# Shaping an antibody against a Thermus HicB-like antitoxin

A histidine sits in a loop of the target, between a short helix and a strand, offering both a ring to pack against and a backbone to hydrogen-bond with. The target is the HicB-like antitoxin domain-containing protein from Thermus, and the binder is an antibody Fv. All structures and binding effects described here come from computation, not experiment.

Target sequence: MPRYTAVLYEDPESPGQWIAEFPALPQAHSFGRTPEEALAHAKEALELVLAFLKAEGKPFPPDVRVAEVGVDAA

Starting design: VH: QVQLVESGGGVVQPGRSLRLSCAASGFKLKYYEMHWVRQAPGKGLEWVAVIEGRSGIKSYIESVKGRFTISRDNSKNTLYLQMNSLRVEDTAVYYCALDQDYHLPSFENWGQGTLVTVSS VL: DVVMTQSPLSLAVTLGQPASISCRSTQSLVLTEDITLFNWFQQRPGQSPRRLIYKKGERSSGVPDRFSGSESGTDFTLKISRVEAEDVGLYYCMQSLKEPYTFGQGTKVEIK

Folding the sequences together gives this model.
Amino acid sequence: MPRYTAVLYEDPESPGQWIAEFPALPQAHSFGRTPEEALAHAKEALELVLAFLKAEGKPFPPDVRVAEVGVDAA
Amino acid sequence: QVQLVESGGGVVQPGRSLRLSCAASGFKLKYYEMHWVRQAPGKGLEWVAVIEGRSGIKSYIESVKGRFTISRDNSKNTLYLQMNSLRVEDTAVYYCALDQDYHLPSFENWGQGTLVTVSS
Amino acid sequence: DVVMTQSPLSLAVTLGQPASISCRSTQSLVLTEDITLFNWFQQRPGQSPRRLIYKKGERSSGVPDRFSGSESGTDFTLKISRVEAEDVGLYYCMQSLKEPYTFGQGTKVEIK
């Protein structure tokens, strides 16, 4: 069962619209009226993108790594 | 309601350029796959190009690679097809097409088309 | 490229009678158990194409139930149970599993 890191944020150009996307598979993005809805739609999109890769005989890409970097900015 | 309106067609000589526009309303094109499909006079349909909504990944049929560029301007909600080095065989009605279920390409919505004629 | 072959290329049908158009793909178009990336379009004279059937024989919104699609392996069939005057035009099949997406040659349906 592959797992992929999701990124969720409100679309700055469309207030009230949330985007969910996967850095390792950018075609597998979606949107919704809440972060939860956007993520649910994006999961469906991810499953389809992986199905296309499988049908084409292409490998699933590795997930990204996440890190936090603290800075002294002000 | 979803609406797609193409423009920019005309008569040009071989080797010249044209830019087609597809004005979209009723949805934000930035979220969806957009396609160009053409139909030569008296001939069938031919898929030309796609741009993916968020990622911006583009693909083309081989005969137009290096000559045509699909692009979009999200602030104007408009899709473009820049056609350079036009050939007589590029003569066709050009349609833009939309899939709101973008991971299942099925061309749910079509514009009315714009005619491009390439002749000497 | 995936080749889509339609037959017949021209069909003259008596009003109210059934019509059938075949399309064959050079390869499987199955994505999942429930999804086959195969589509039927109608193009009435002077109009842009309109999607009729997609996925596993699903009708697009507003398409009458006299239109139905079926598949067996790589063979696909569009049926019109009773042809009406408004059904005159060109019909295209299309695969959308592999780029480049490809259409059949088209079938012209006329009332005789």
């Amino acid at each position: 069962m592959p797992r992929y890191t999701a990124v969720l944020y409100e679309d700055p150009e469309s207030p009230g619209q949330w985007i969910a996307e996967f850095p390792a598979l950018p075609q597998a993005h979606s949107f919704g009226r809440t972060p939860e809805e956007a993520l649910a739609h994006a999961k469906e999109a991810l499953e389809l993108v992986l199905a296309f890769l499988k049908a084409e005989g292409k490998p699933f890409p590795p997930d990204v790594r996440v890190a936090e970097v603290g800075v002294d900015a002000a | 309601q979803v609406q797609l309106v193409e423009s920019g067609g005309g008569v040009v000589q071989p080797g010249r350029s044209l830019r087609l526009s597809c004005a979209a309303s009723g949805f934000k094109l930035k979220y969806y796959e957009m396609h160009w499909v053409r139909q030569a006079p008296g001939k069938g349909l031919e898929w030309v190009a796609v741009i993916e909504g968020r990622s911006g990944i583009k693909s083309y049929i081989e005969s137009v690679k290096g000559r045509f560029t699909i692009s979009r301007d999200n602030s104007k909600n408009t899709l473009y097809l820049q056609m350079n080095s036009l050939r007589v065989e590029d003569t066709a009605v050009y349609y833009c097409a939309l899939d709101q279920d973008y991971h299942l390409p099925s061309f749910e919505n079509w514009g009315q088309g714009t005619l491009v004629t390439v002749s000497s | 490229d995936v080749v889509m072959t339609q037959s017949p290329l021209s069909l003259a049908v008596t009003l109210g009678q059934p019509a059938s158009i075949s399309c064959r793909s050079t390869q499987s178009l199955v994505l999942t158990e429930d999804i086959t990336l195969f589509n039927w379009f109608q193009q009435r004279p002077g109009q842009s194409p309109r999607r009729l059937i997609y996925k596993k024989g699903e009708r697009s919104s507003g398409v009458p139930d006299r239109f139905s699609g079926s598949e067996s392996g790589t063979d696909f069939t569009l049926k019109i149970s009773r042809v009406e005057a408004e059904d005159v035009g060109l019909y295209y099949c299309m695969q959308s599993l592999k780029e480049p997406y490809t259409f059949g040659q088209g079938t012209k349906v006329e009332i005789k």

Numbering is sequential along each chain. Antibody residues carry VH or VL, and unprefixed residues belong to the target. Initially, VH covers that histidine, His29, and the neighbouring strands, while VL meets a helix at Phe52. Each design is made from and compared with the working design, the best so far.

## 1. VL L37F

VL Leu37 in CDR-L1 packs against Phe52. With phenylalanine here, predicted binding is weaker. No reliable pose emerges, so crowding by the larger ring is only a possible explanation.

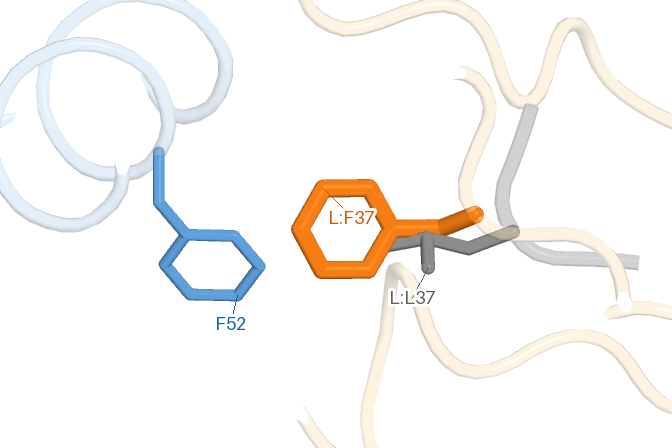
VL L37F beside Phe52, with the old side chain gray, the new one orange and target residues blue. Only one of the repeated predictions is pictured each time, with dashes for its possible hydrogen bonds; the description keeps to bonds found in a majority of the models.

## 2. VL L31I

VL Leu31, also in CDR-L1, lies against Ala51 and Phe52. Isoleucine weakens predicted binding. The pose is uncertain, but branching nearer the backbone may suit this helical surface less well.

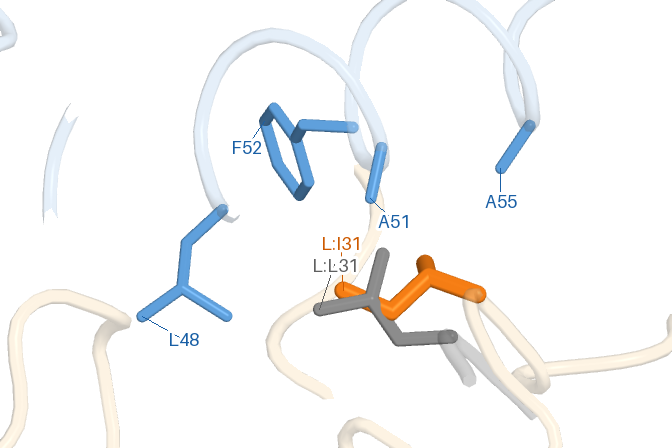
VL L31I with Leu48, Ala51, Phe52 and Ala55.

## 3. VL L37I

Isoleucine replaces VL Leu37 against Phe52. Predicted binding is essentially unchanged, and the leucine stays. The Phe52 contact survives, although VH Tyr102 loses its hydrogen bond to the His29 backbone. Either aliphatic shape seems to serve.

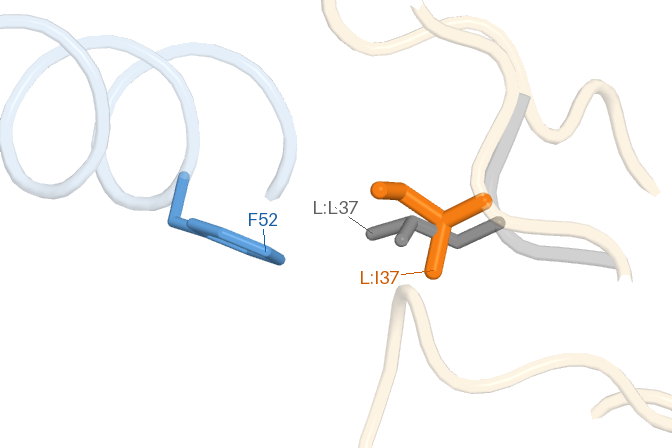
VL L37I beside Phe52.

## 4. VH S55N + VL L31F

VH Ser55 in CDR-H2 touches Pro26, and VL Leu31 contacts Ala51 and Phe52. Substituting both makes predicted binding much weaker. Without a dependable pose or either substitution tested alone, the cause cannot be assigned.

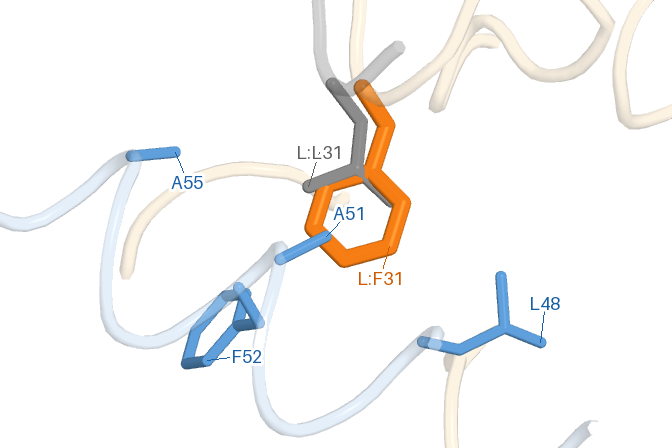
VL L31F with Leu48, Ala51, Phe52 and Ala55.

## 5. VH R54Y

VH Arg54 in CDR-H2 forms a salt bridge with Glu21, a hydrogen bond to Tyr9 and a backbone hydrogen bond to His29, and packs on Ile19 and His29. Predicted binding is stronger with tyrosine, and this becomes the working design.

The ring keeps the packing but none of those polar bonds, and VH Ser55 leaves Pro26. A rigid aromatic group may cover this patch at less cost than a flexible, charged chain that must shed water.

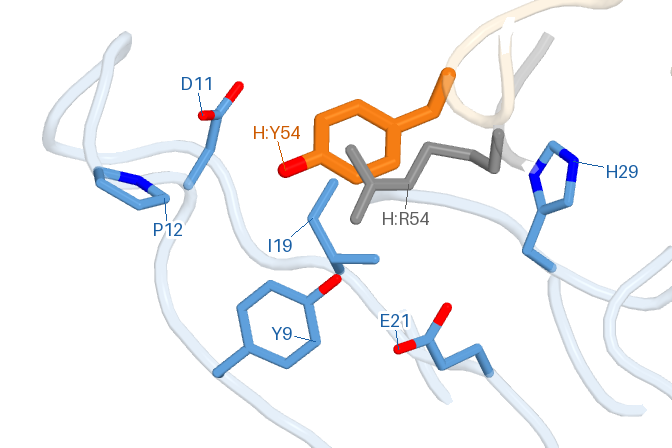
VH R54Y with Tyr9, Asp11, Ile19, Glu21 and His29.

## 6. VH K28S

VH Lys28 in CDR-H1 only grazes Ser14. Serine makes no appreciable difference to predicted binding and is not adopted. It holds no lasting target contact, suggesting that this position is peripheral.

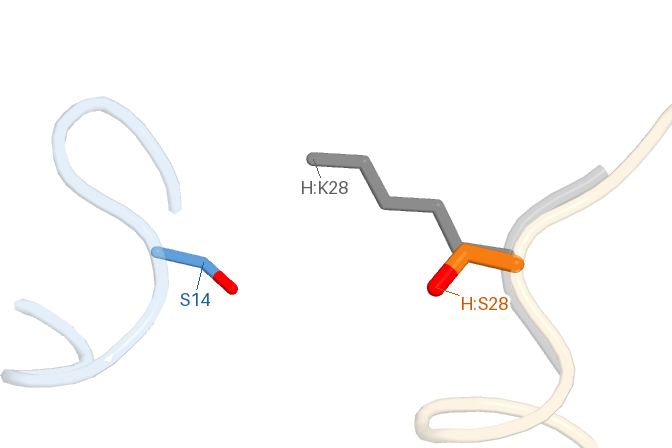
VH K28S near Ser14.

## 7. VH S55L + VL L97F

VH Ser55 now just brushes His29, while VL Leu97 in CDR-L3 packs on Phe52. Together, the substitutions give much stronger predicted binding, and both enter the working design.

VH Leu55 packs against Glu21, Pro26 and His29, with a backbone hydrogen bond to His29. VL Phe97 covers Phe52 and reaches Ala55. Nearby, VH Lys30 gains a hydrogen bond to Ser14, VH Tyr54 gains one to Asp11, and VH Ile57 meets Pro26. Both larger side chains probably fill underused space, but their shares of the gain are unknown.

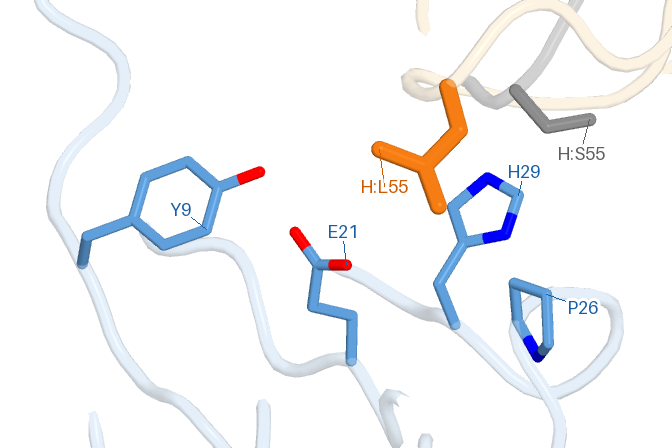
VH S55L with Tyr9, Glu21, Pro26 and His29.

## 8. VH Y54N + VH Y102M

VH Tyr54 now packs on Tyr9, Asp11 and Ile19 and hydrogen-bonds to Asp11 and His29. VH Tyr102 in CDR-H3 rests on His29 and hydrogen-bonds to Ser30 and the backbone of both residues. Predicted binding becomes far weaker when both tyrosines are replaced.

Each new side chain packs only on His29. The tyrosines' hydrogen bonds disappear, and VH Leu55 loses its Glu21 contact and backbone bond. The combined loss of ring surface and polar anchors probably explains the decline.

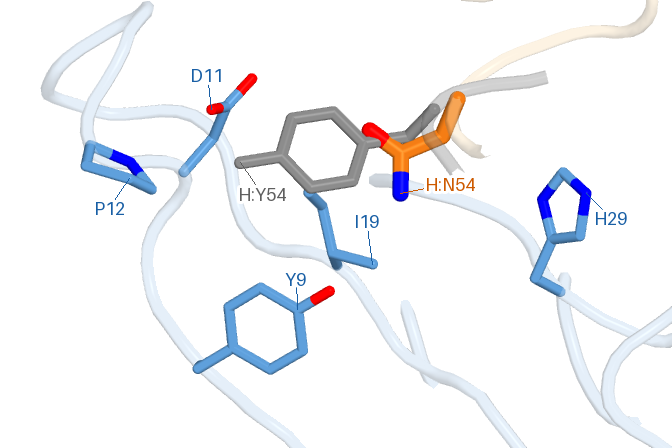
VH Y54N with Tyr9, Asp11, Ile19 and His29.

## 9. VH L55M

Methionine takes the place of VH Leu55 among Glu21, Pro26 and His29. The result is weaker predicted binding. Methionine retains the Glu21 and His29 contacts, but neither it nor VH Ile57 touches Pro26, and VH Lys30 loses Ser14. Leucine's forked tip may fit against the proline better than an unbranched chain.

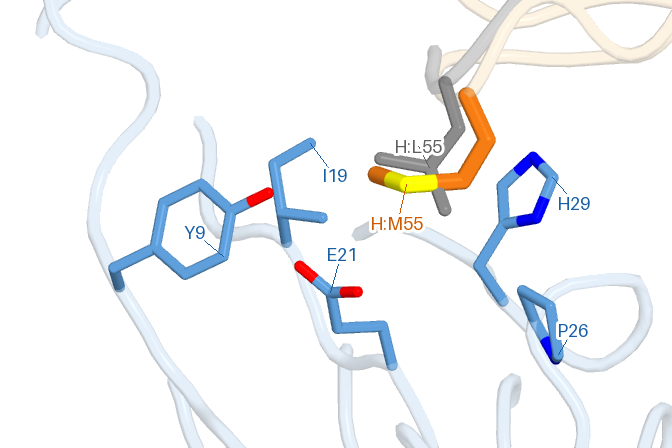
VH L55M with Tyr9, Ile19, Glu21, Pro26 and His29.

## 10. VH L55Y + VH L104F

Aromatic rings replace VH Leu55, beside Glu21, Pro26 and His29, and VH Leu104 in CDR-H3, which packs on Leu48. Predicted binding is much weaker.

VH Phe104 still meets Leu48, and VH Tyr55 hydrogen-bonds to Tyr9 and Glu21. However, the Pro26 packing is gone, and VH Tyr54 loses its Tyr9 contact and backbone bond to His29. The new bonds apparently fail to offset a disturbed CDR-H2, although either substitution could contribute.

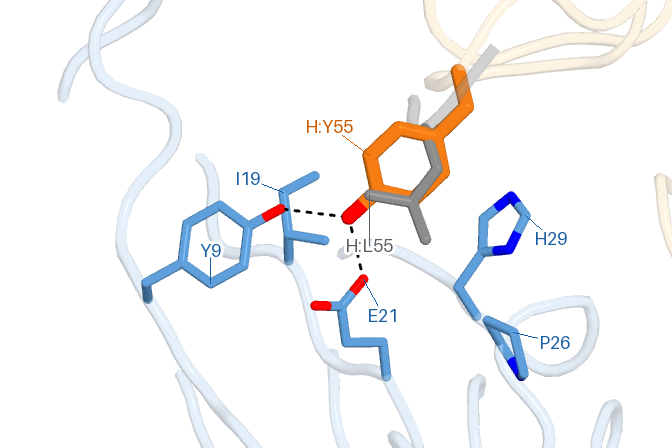
VH L55Y with Tyr9, Ile19, Glu21, Pro26 and His29.

## 11. VL I35V

VL Ile35 in CDR-L1 makes only glancing contact with Leu48. Predicted binding holds about level with valine, so the isoleucine remains. Valine has no persistent target contact, and VH His103 also loses Leu48; both contacts seem dispensable.

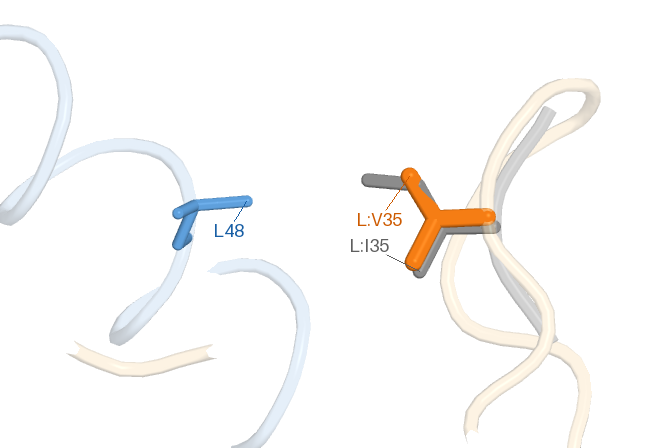
VL I35V near Leu48.

## 12. VH E33S + VH Y54L

VH Glu33 in CDR-H1 has no stable target contact, whereas VH Tyr54 spans Tyr9, Asp11 and Ile19. This pair of substitutions weakens predicted binding.

VH Ser33 likewise stays off the target. VH Leu54 packs on Ile19 and His29 and keeps the backbone bond, but misses Tyr9 and Asp11. Neighbouring contacts with Ser14, Glu21 and Pro26 also lapse. Leucine's shorter reach and lack of a hydroxyl are plausible causes.

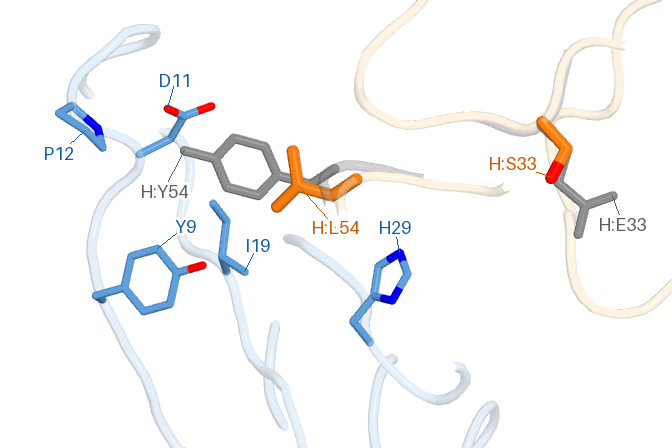
VH Y54L + VH E33S with Tyr9, Asp11, Ile19 and His29.

## 13. VH E33S

VH Glu33, which makes no lasting contact with the target, now becomes serine on its own. Predicted binding is stronger, and the working design takes the substitution. This points to VH Y54L as the liability in design 12.

The contacts do not explain the gain: serine adds none, while VH Lys30 loses Ser14 and VH His103 loses Leu48. Removing a negative charge near an acidic target may help.

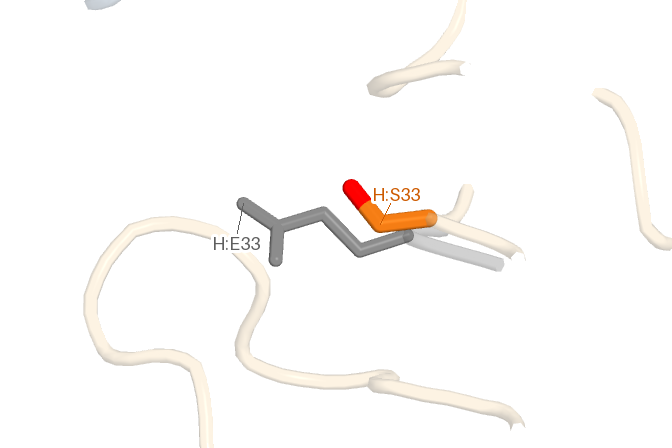
VH E33S, with no target residue close enough to be drawn.

## 14. VH Y31F + VL L31M

VH Tyr31 in CDR-H1 hydrogen-bonds to Asp11 and Ser14 and packs on Gln17, Ile19 and Phe31. VL Leu31 contacts Ala51 and Phe52. With both replaced, predicted binding barely moves, and the working design stands.

VH Phe31 keeps the packing and touches Ser14 without the hydrogen bonds, while VL Met31 retains only Phe52. VL Lys98 gains Phe52 packing and a salt bridge to Glu56, but VL Leu37, VL Phe97 and VH Tyr102 each lose an interaction. Gains and losses may roughly cancel.

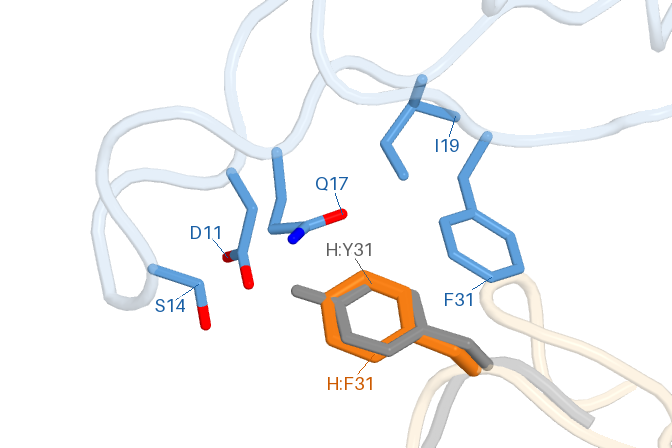
VH Y31F with Asp11, Ser14, Gln17, Ile19 and Phe31.

## 15. VH G53L + VH Y54F

VH Gly53 in CDR-H2 skims His29, next to VH Tyr54 and its hydrogen bond to Asp11. The double substitution leaves predicted binding far weaker.

VH Leu53 still hardly meets His29, and VH Phe54 shifts onto His29 and Ser30. VH Tyr102 reaches His41, but VH Tyr31 loses Ser14, Gln17 and Ile19. Bulk in place of glycine, the missing hydroxyl, or both may displace the loops.

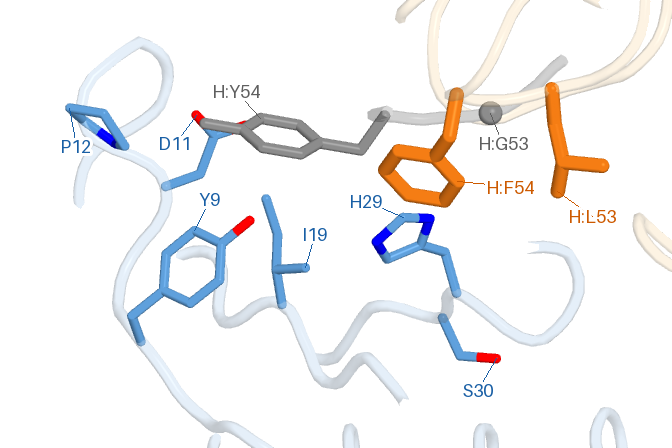
VH G53L + VH Y54F with Tyr9, Asp11, Ile19, His29 and Ser30.

## 16. VH L55F

Phenylalanine alone replaces VH Leu55 against Glu21, Pro26 and His29. Much weaker binding is predicted. The ring touches Glu21 and His29 but loses Pro26 and the backbone bond, while VH Tyr54 leaves Tyr9 and VH Ile57 leaves Pro26. The resemblance to design 10 suggests that an aromatic ring is too bulky here.

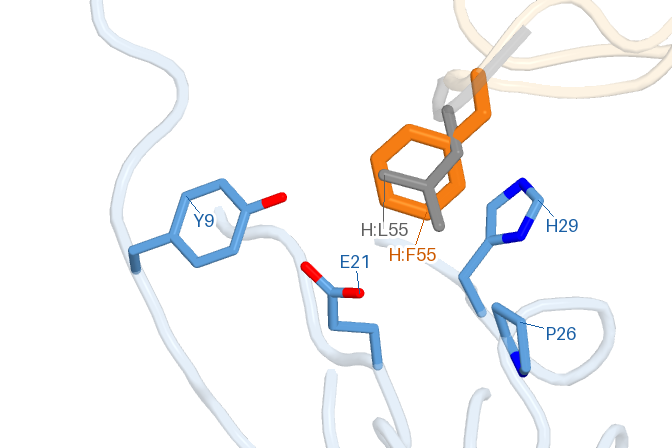
VH L55F with Tyr9, Glu21, Pro26 and His29.

## What the target asks of a binder

Design 13 is the best overall, carrying VH E33S + VH R54Y + VH S55L + VL L97F. Its predicted binding is much stronger than that of the starting design, and its interface is modelled with confidence.

Final design: VH: QVQLVESGGGVVQPGRSLRLSCAASGFKLKYYSMHWVRQAPGKGLEWVAVIEGYLGIKSYIESVKGRFTISRDNSKNTLYLQMNSLRVEDTAVYYCALDQDYHLPSFENWGQGTLVTVSS VL: DVVMTQSPLSLAVTLGQPASISCRSTQSLVLTEDITLFNWFQQRPGQSPRRLIYKKGERSSGVPDRFSGSESGTDFTLKISRVEAEDVGLYYCMQSFKEPYTFGQGTKVEIK

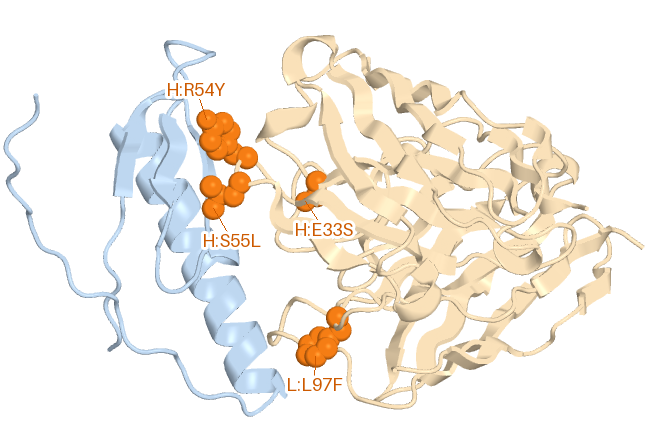
The final complex, with the target pale blue, the binder pale orange and side chains that differ from the start as orange spheres.

The predictions favor close packing and backbone hydrogen bonds around His29. VH position 54 suits tyrosine, whose ring covers Tyr9 and Ile19 and whose hydroxyl can reach Asp11. VH position 55 suits leucine, fitted against Glu21, Pro26 and His29. VH Tyr102 and VH His103 bond to the target backbone, the VH Tyr31 ring covers Ile19 and Phe31, and VH Lys30 pairs with Asp11 and Glu13, though their individual contributions are not isolated. Serine is preferred to glutamate at VH position 33.

Around Phe52, the favored surface is hydrophobic: VL Leu31, leucine or isoleucine at VL position 37, VL Phe97 and VH Leu104. The predictions argue against phenylalanine at VL position 37, isoleucine at VL position 31, and methionine or an aromatic ring at VH position 55. They also discourage giving up VH Tyr54, since every design that does so is predicted to bind more weakly.